# Side-chain preferences of a minibinder against a cyanobacterial methyltransferase domain

The target is a methyltransferase type 11 domain-containing protein from Cyanophyceae. Its binding site is largely helical, with aromatic side chains set among polar and charged ones.

Target sequence: MTENHLNPWFLEFTKENLKQRKNWYSSVAEAYNQARPRYSQEIITSAIKLAHLNPETTKILEIGCGPGNATVAFAKLGFSMVCLEPNPDFFHLAKHNCRNYPQVEIINTSIEEWELIPDKFDAVLAANSWHWLPPEISYDKANKTLIRNGYLILLWNMNPEPSKKISQLLAKVYQQYAPSLFKYDGKKNQKYLNIFADHVLNSGKFGELVTQQFPCEANYSIDDYLTLLNTMSPYLNLEPQIKNNLFQGLREKIINNCGDNLQVSYLSACQVACKI

Starting binder, 75 residues in four helices: MTLLEKKYEKLSEEEKKAVKELMKYFFEAMKSGLSISEKLAKIQKKAEELSRKYGGEEKNEPIEDLYLEIMAYFL

Folding the sequences together gives this model.
Amino acid sequence: MTENHLNPWFLEFTKENLKQRKNWYSSVAEAYNQARPRYSQEIITSAIKLAHLNPETTKILEIGCGPGNATVAFAKLGFSMVCLEPNPDFFHLAKHNCRNYPQVEIINTSIEEWELIPDKFDAVLAANSWHWLPPEISYDKANKTLIRNGYLILLWNMNPEPSKKISQLLAKVYQQYAPSLFKYDGKKNQKYLNIFADHVLNSGKFGELVTQQFPCEANYSIDDYLTLLNTMSPYLNLEPQIKNNLFQGLREKIINNCGDNLQVSYLSACQVACKI
Amino acid sequence: MTLLEKKYEKLSEEEKKAVKELMKYFFEAMKSGLSISEKLAKIQKKAEELSRKYGGEEKNEPIEDLYLEIMAYFL
């Protein structure tokens, strides 16, 4: 037991919640593969530079690879990778998406169940996945599997959002059909990135954190934007009639104000820390 | 120590009570049989109530910080 009054409750919560979350995406893995933004060349290049990676020599362990969006970005540059994905639907998508990269191995396992190989990897990578991991296990295993002076690399594409003006119009639809699901806060994504950085620094396992952030834009058809929303946790298992009414209202509001396409923006971030 | 843990130790006794109240409510919601969206809605509603109770017209920063820590797990 820790000395902190909050830690015992967080620990038990994260264990139970993470068991449930492993399967959240089973019904939406294809939507996730279709609609989630890819990692830009800028964020990949930044990670490589900050962690001193070399495709000819670097060995990467990726934790929670999903359908392989970050995996492919590093693999096509020649990096050797071992990738862990506990969800079988994502695992099969990642195997398919990485089929042309023989230097990439995808394993259907979780970080908890993965048998630690000490001092093996130059870098541990997690892309939109680190926050899901049990922190009592993830920091310790990532630290132990890294060679001396190895790096933890966290990549984040924060949730894409339309402009403030459009977001406020869409908030009216949420207020009518699902008021708890949406609350605009133009600074929330920066606050989340700060929380993620703080967790790394307070782990006791990694230090010298460097963060680089990039504003990104994307253009979504209405159907692709609604598909994107379906991949987000608050929408998973949302009551079907509420979801149908919400999405019909969103579609109508977007068509009337934006036409067939919606411009969105998001922060993309790279957080790199050295093994202690 | 996490940023939240460091901030918690500096809180007034009233603020500590509010943070503990939100944490108890959060654990109760997470143990329920509700859907994830229902759990998140209940947590959000409670966080808003506590933030107003301890901050009035201004938001209570410790409650808002705890709410963001919770929501970070669901990103």

Binder helices 1 and 2 meet the target's N-terminal segment around W9, F10 and F13. Helix 3 lies near target K183 and P234, and helix 4 against target Y192 and F196. All structures and effects on binding described here are a prediction model's presumably reasonable estimates, and none is measured.

## The helix 3 and helix 4 faces

Trial 1, L68Y->Y being written more simply as L68->Y + A72->I, scores above the starting design. Binder Y68 keeps the leucine's contacts with target K191 and Y192, adds K188, and hydrogen-bonds to D185, which a leucine side chain cannot do. Binder I72 reaches target I195 as well as Y192 and F196, plausibly filling hydrophobic space left by alanine. The binder shifts, and both mutations pass into the incumbent, the best design so far.

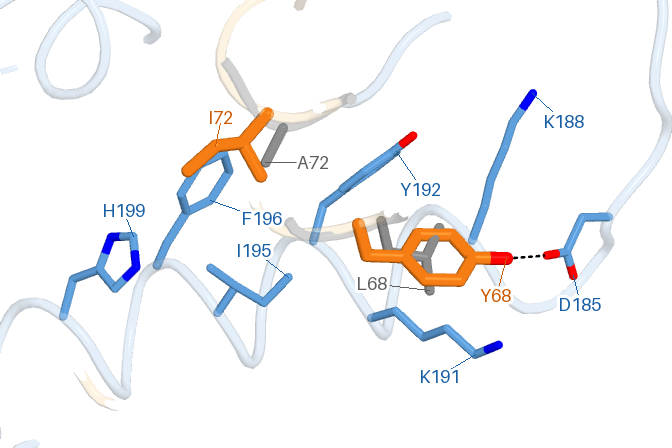
L68->Y + A72->I beside target D185, K191, Y192, I195 and F196, with old side chains gray, new ones orange and target residues blue. Dashes in these pictures mark polar contacts in a single prediction; the discussion ignores those that don't recur across predictions.

Trial 2, I36->W + A41->Q, is disfavored by the calculation. Binder I36 rests against target W24, S233 and L236, whereas tryptophan lies against P234 and N237, perhaps because its ring is too bulky for the original space. Binder Q41 makes fuller contact with target S180 than alanine does, but helix 2 loses contacts with target F13, E16 and Q20.

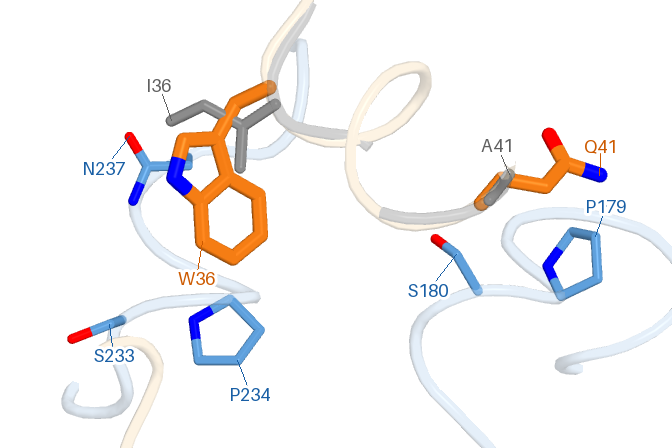
I36->W + A41->Q near target S180, S233, P234 and N237, with the old binder superimposed on the new pose.

## The end of helix 4 and its surroundings

Trial 3, T2->L + M23->L + F74->T, gives a poorer predicted binder. Binder F74 lies against target W24 and makes a backbone hydrogen bond to S233; the smaller threonine trades both for contact with P234. Binder L2 gains target F10, while L23 keeps target W9 but exchanges F10 and F13 for L6. Lost aromatic packing at either 23 or 74 could be responsible.

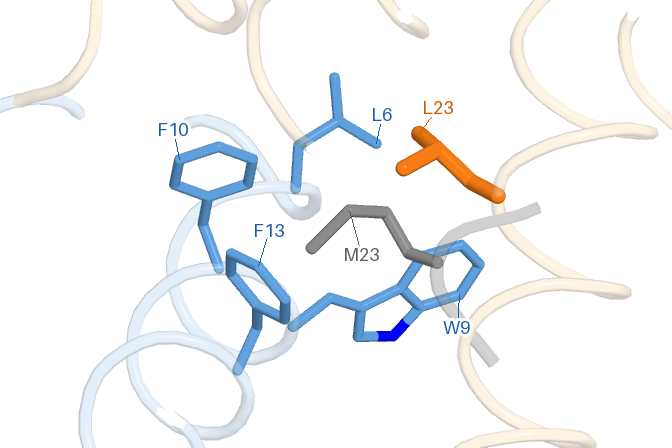
M23->L with target L6, W9, F10 and F13.

In trial 4, K24->L + I36->N + Y73->S, the predicted effect is negative. Binder L24 still touches target W9, and N36 keeps target W24 and hydrogen-bonds to the S233 backbone but loses L236. Binder S73 bonds to target N17 and touches W24, giving up the tyrosine's contacts with F13 and R21. The new hydrogen bonds may not repay the lost packing.

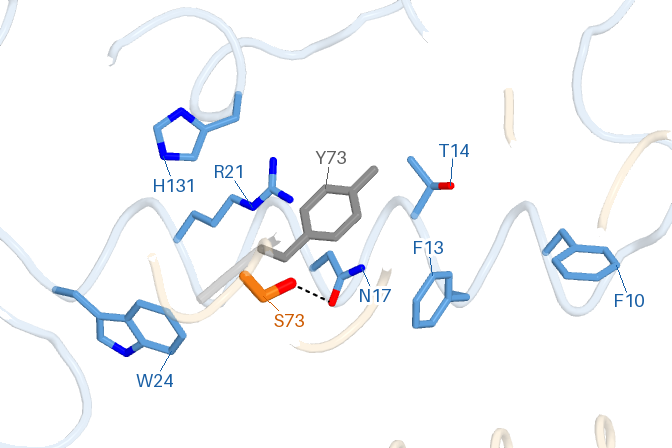
Y73->S among target F13, N17, R21 and W24.

Trial 5, I70->Y + F74->H, scores far below the incumbent. The complex cannot be modelled reliably, so there are no new contacts to interpret. Both mutations put polar groups where nonpolar side chains meet target rings, I70 against target F13 and F74 against target W24, which may be the difficulty.

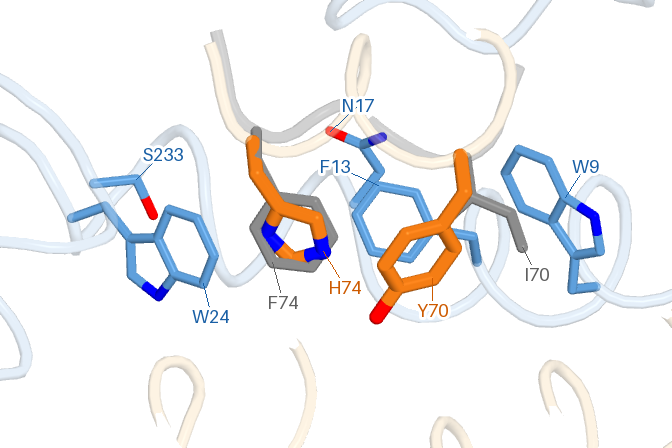
I70->Y + F74->H with target F13, N17, W24 and S233.

The calculation strongly disfavors trial 6, M1->Q + F74->R. Binder M1 only grazes the target, and glutamine finds no lasting partner. Like threonine, R74 leaves target W24 and S233 for P234, and here the binder shifts. Although no trial isolates position 74, all three replacements are consistent with a preference for a nonpolar aromatic ring.

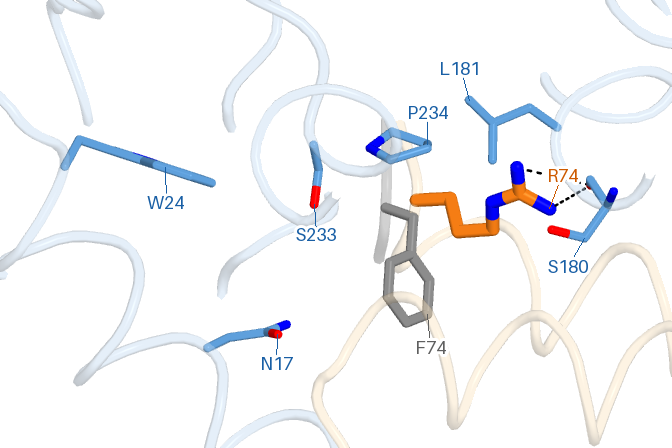
F74->R near target W24, S233 and P234.

Trial 7, K20->S + I36->M, scores below the incumbent. The short serine loses the hydrogen bond from binder K20 to the backbone of target E3. Methionine keeps target W24 but swaps S233 and L236 for N237, so either shorter reach or altered packing could account for the decline.

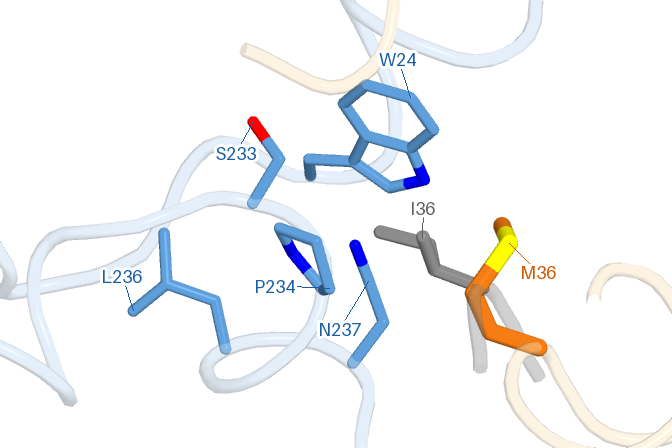
I36->M beside target W24, S233, L236 and N237.

Trial 8, Y8->F + K45->D + Y73->Q, is favored by the calculation, and all three mutations are carried forward. Binder Q73 stays against target F13 and N17 and hydrogen-bonds to R21 through both side chain and backbone. Glutamine may offer polarity with a reach that serine lacks. Binder F8 loses the tyrosine's contacts with target N4, H5 and L6, and position 45 has no stable partner before or after. Q73 is thus the likeliest contributor, though it is not tested alone.

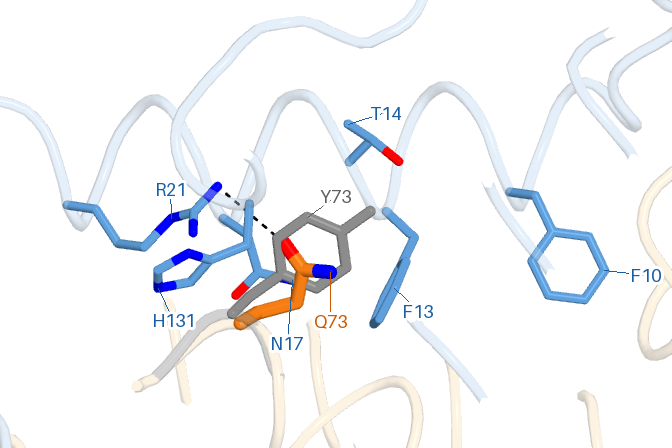
Y73->Q among target F13, T14, N17 and R21.

## The target's N-terminal segment and the start of helix 3

Trial 9, E9->Q + S35->Q + I36->L + A41->S, yields a better predicted binder and becomes the incumbent. Binder Q9 and Q35 form new hydrogen bonds to the target backbone at N4 and E239, respectively, a role suited to long amide side chains beside loops. Binder L36 retains target W24, S233 and N237, and S41 stays against target S180. The binder also shifts, bringing its E5 to target H5, so the gain cannot be assigned to one mutation.

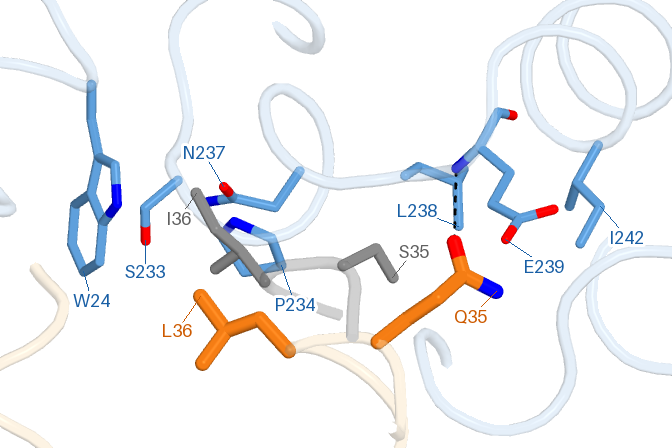
S35->Q + I36->L with target W24, S233, N237 and E239.

Trial 10, F27->E + E38->T, scores about level with the incumbent, which stays in place. Glutamate preserves the phenylalanine's contact with target W9 and replaces packing against N7 with a hydrogen bond. Binder position 38 merely brushes target S180 in either form. A ring at binder position 27 seems dispensable here.

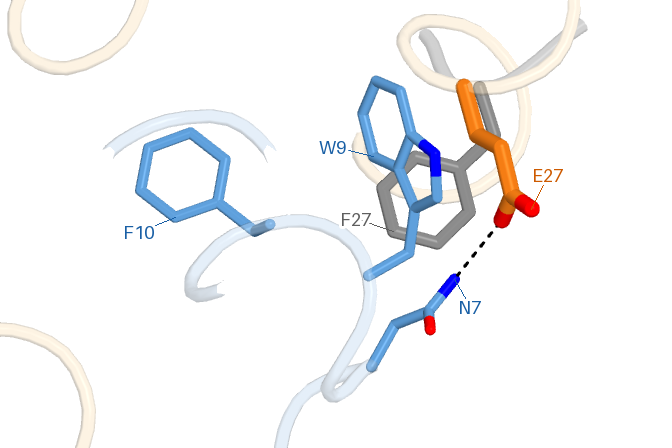
F27->E beside target N7, W9 and F10.

The predicted effect of trial 11, F8->V + L36->V, is negative. Binder V8 touches target F10 instead of H5 and L6, and binder E5 loses its hydrogen bond to target H5. Binder V36 keeps target W24 and S233 but exchanges N237 for P234. Valine is smaller and less suited to helices than either residue it replaces, and both properties may matter.

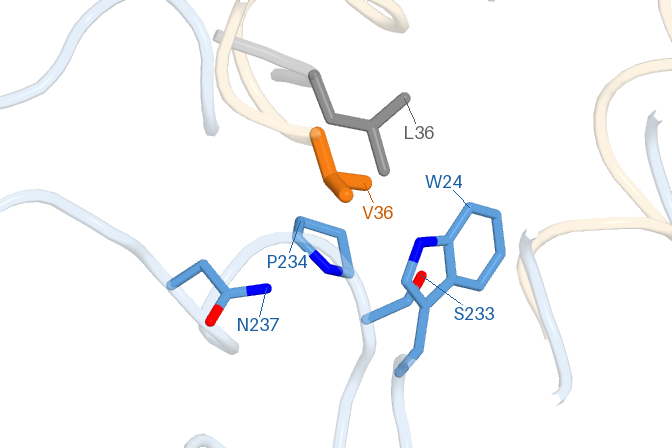
L36->V near target W24, S233, P234 and N237.

## Helices 2 and 4 across the aromatic surface

Trial 12, F27->E + L66->F, scores above the incumbent and replaces it. Binder E27 maintains contact with target W9, while F66 reaches target L6 from a position where leucine has no persistent partner. Binder L4 also moves from target L6 to L11. Since F27->E appears in the neutral trial 10, the added hydrophobic contact of F66 is the more probable, though unproven, source of the gain.

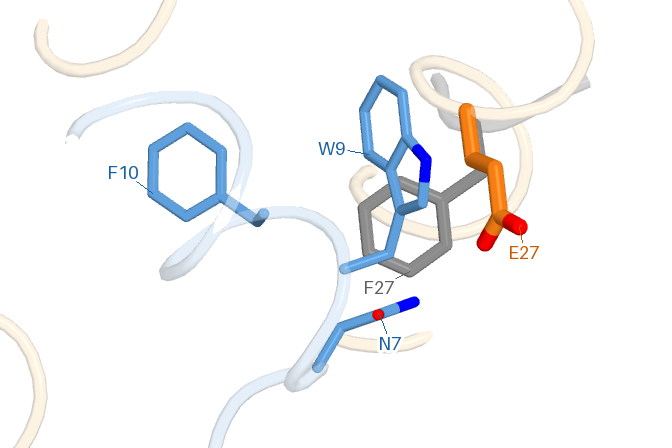
F27->E with target N7, W9 and F10.

Trial 13, E27->F + I70->Y, is a far poorer predicted binder. Neither new ring holds a contact, whereas binder E27 touches target W9 and I70 touches target F10. Earlier incumbents tolerate F27, and I70->Y also features in the large decline of trial 5, which suggests that tyrosine is too bulky or polar at 70.

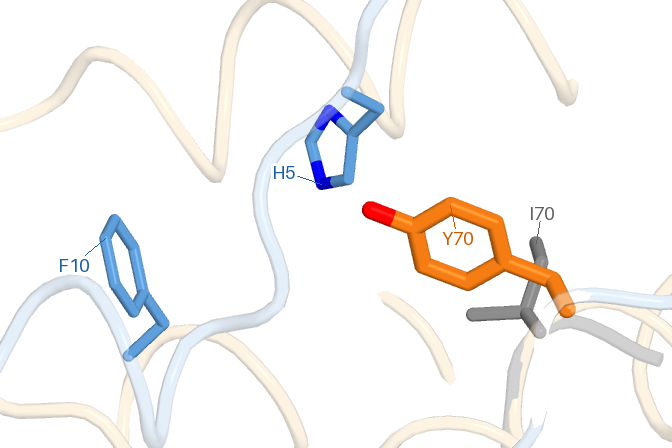
I70->Y with target H5 and F10.

Trial 14, E5->I + I72->M + L75->T, is strongly disfavored. Isoleucine cannot reproduce the hydrogen bonds from binder E5 to target H5 and the L6 backbone, and binder Q9 and K20 lose their bonds to the same loop. Binder M72 retains target Y192, I195 and F196, and T75 retains target Y192. The contacts therefore point toward the lost polar network, without excluding the other mutations.

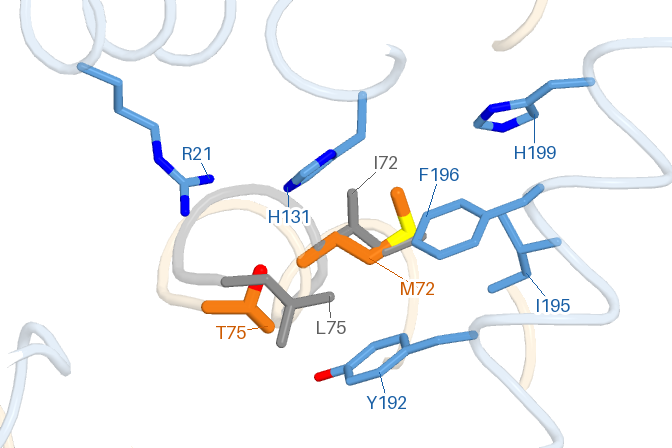
I72->M + L75->T among target R21, Y192, I195 and F196.

## The interface as a whole

The best design is that of trial 12, which accumulates the mutations of trials 1, 8, 9 and 12. It scores far above the start, and its interface is predicted with confidence.

Final sequence: MTLLEKKFQKLSEEEKKAVKELMKYFEEAMKSGLQLSEKLSKIQDKAEELSRKYGGEEKNEPIEDFYYEIMIQFL

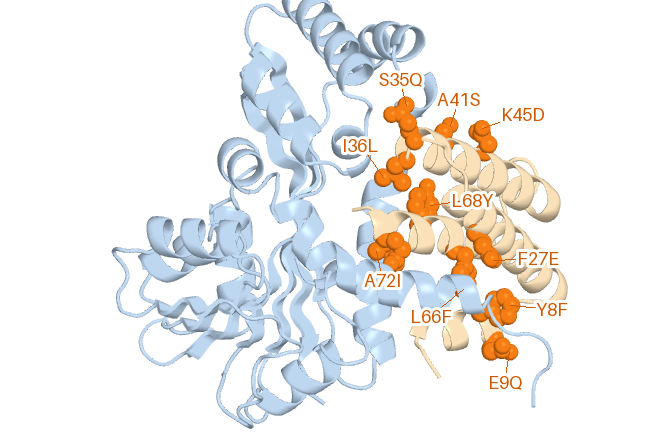
The final complex, with the target pale blue, the binder pale orange and side chains that differ from the start as orange spheres.

Because mutations come in groups, each positional preference is an inference. The predictions favor hydrophobic coverage of two target patches. Binder Y68, M71 and I72 cover the one around target Y192, with Y68 also bonding to target D185. Binder M23, F26, M30, F66, I70 and F74 cover target L6, W9, F10 and F13. They also favor leucine at binder position 36, glutamine at 73, and hydrogen-bonding side chains at 5, 9, 20 and 35 that reach the target's loops. In the final model, acidic binder residues at 45, 61, 64 and 65 pair with target K183, K187 and K191.

The predictions count against designs with polar or charged replacements for binder F74, tyrosine at 70, serine at 73, or tryptophan, asparagine, methionine or valine at 36, and against those that give up hydrogen bonds to the target's N-terminal loop.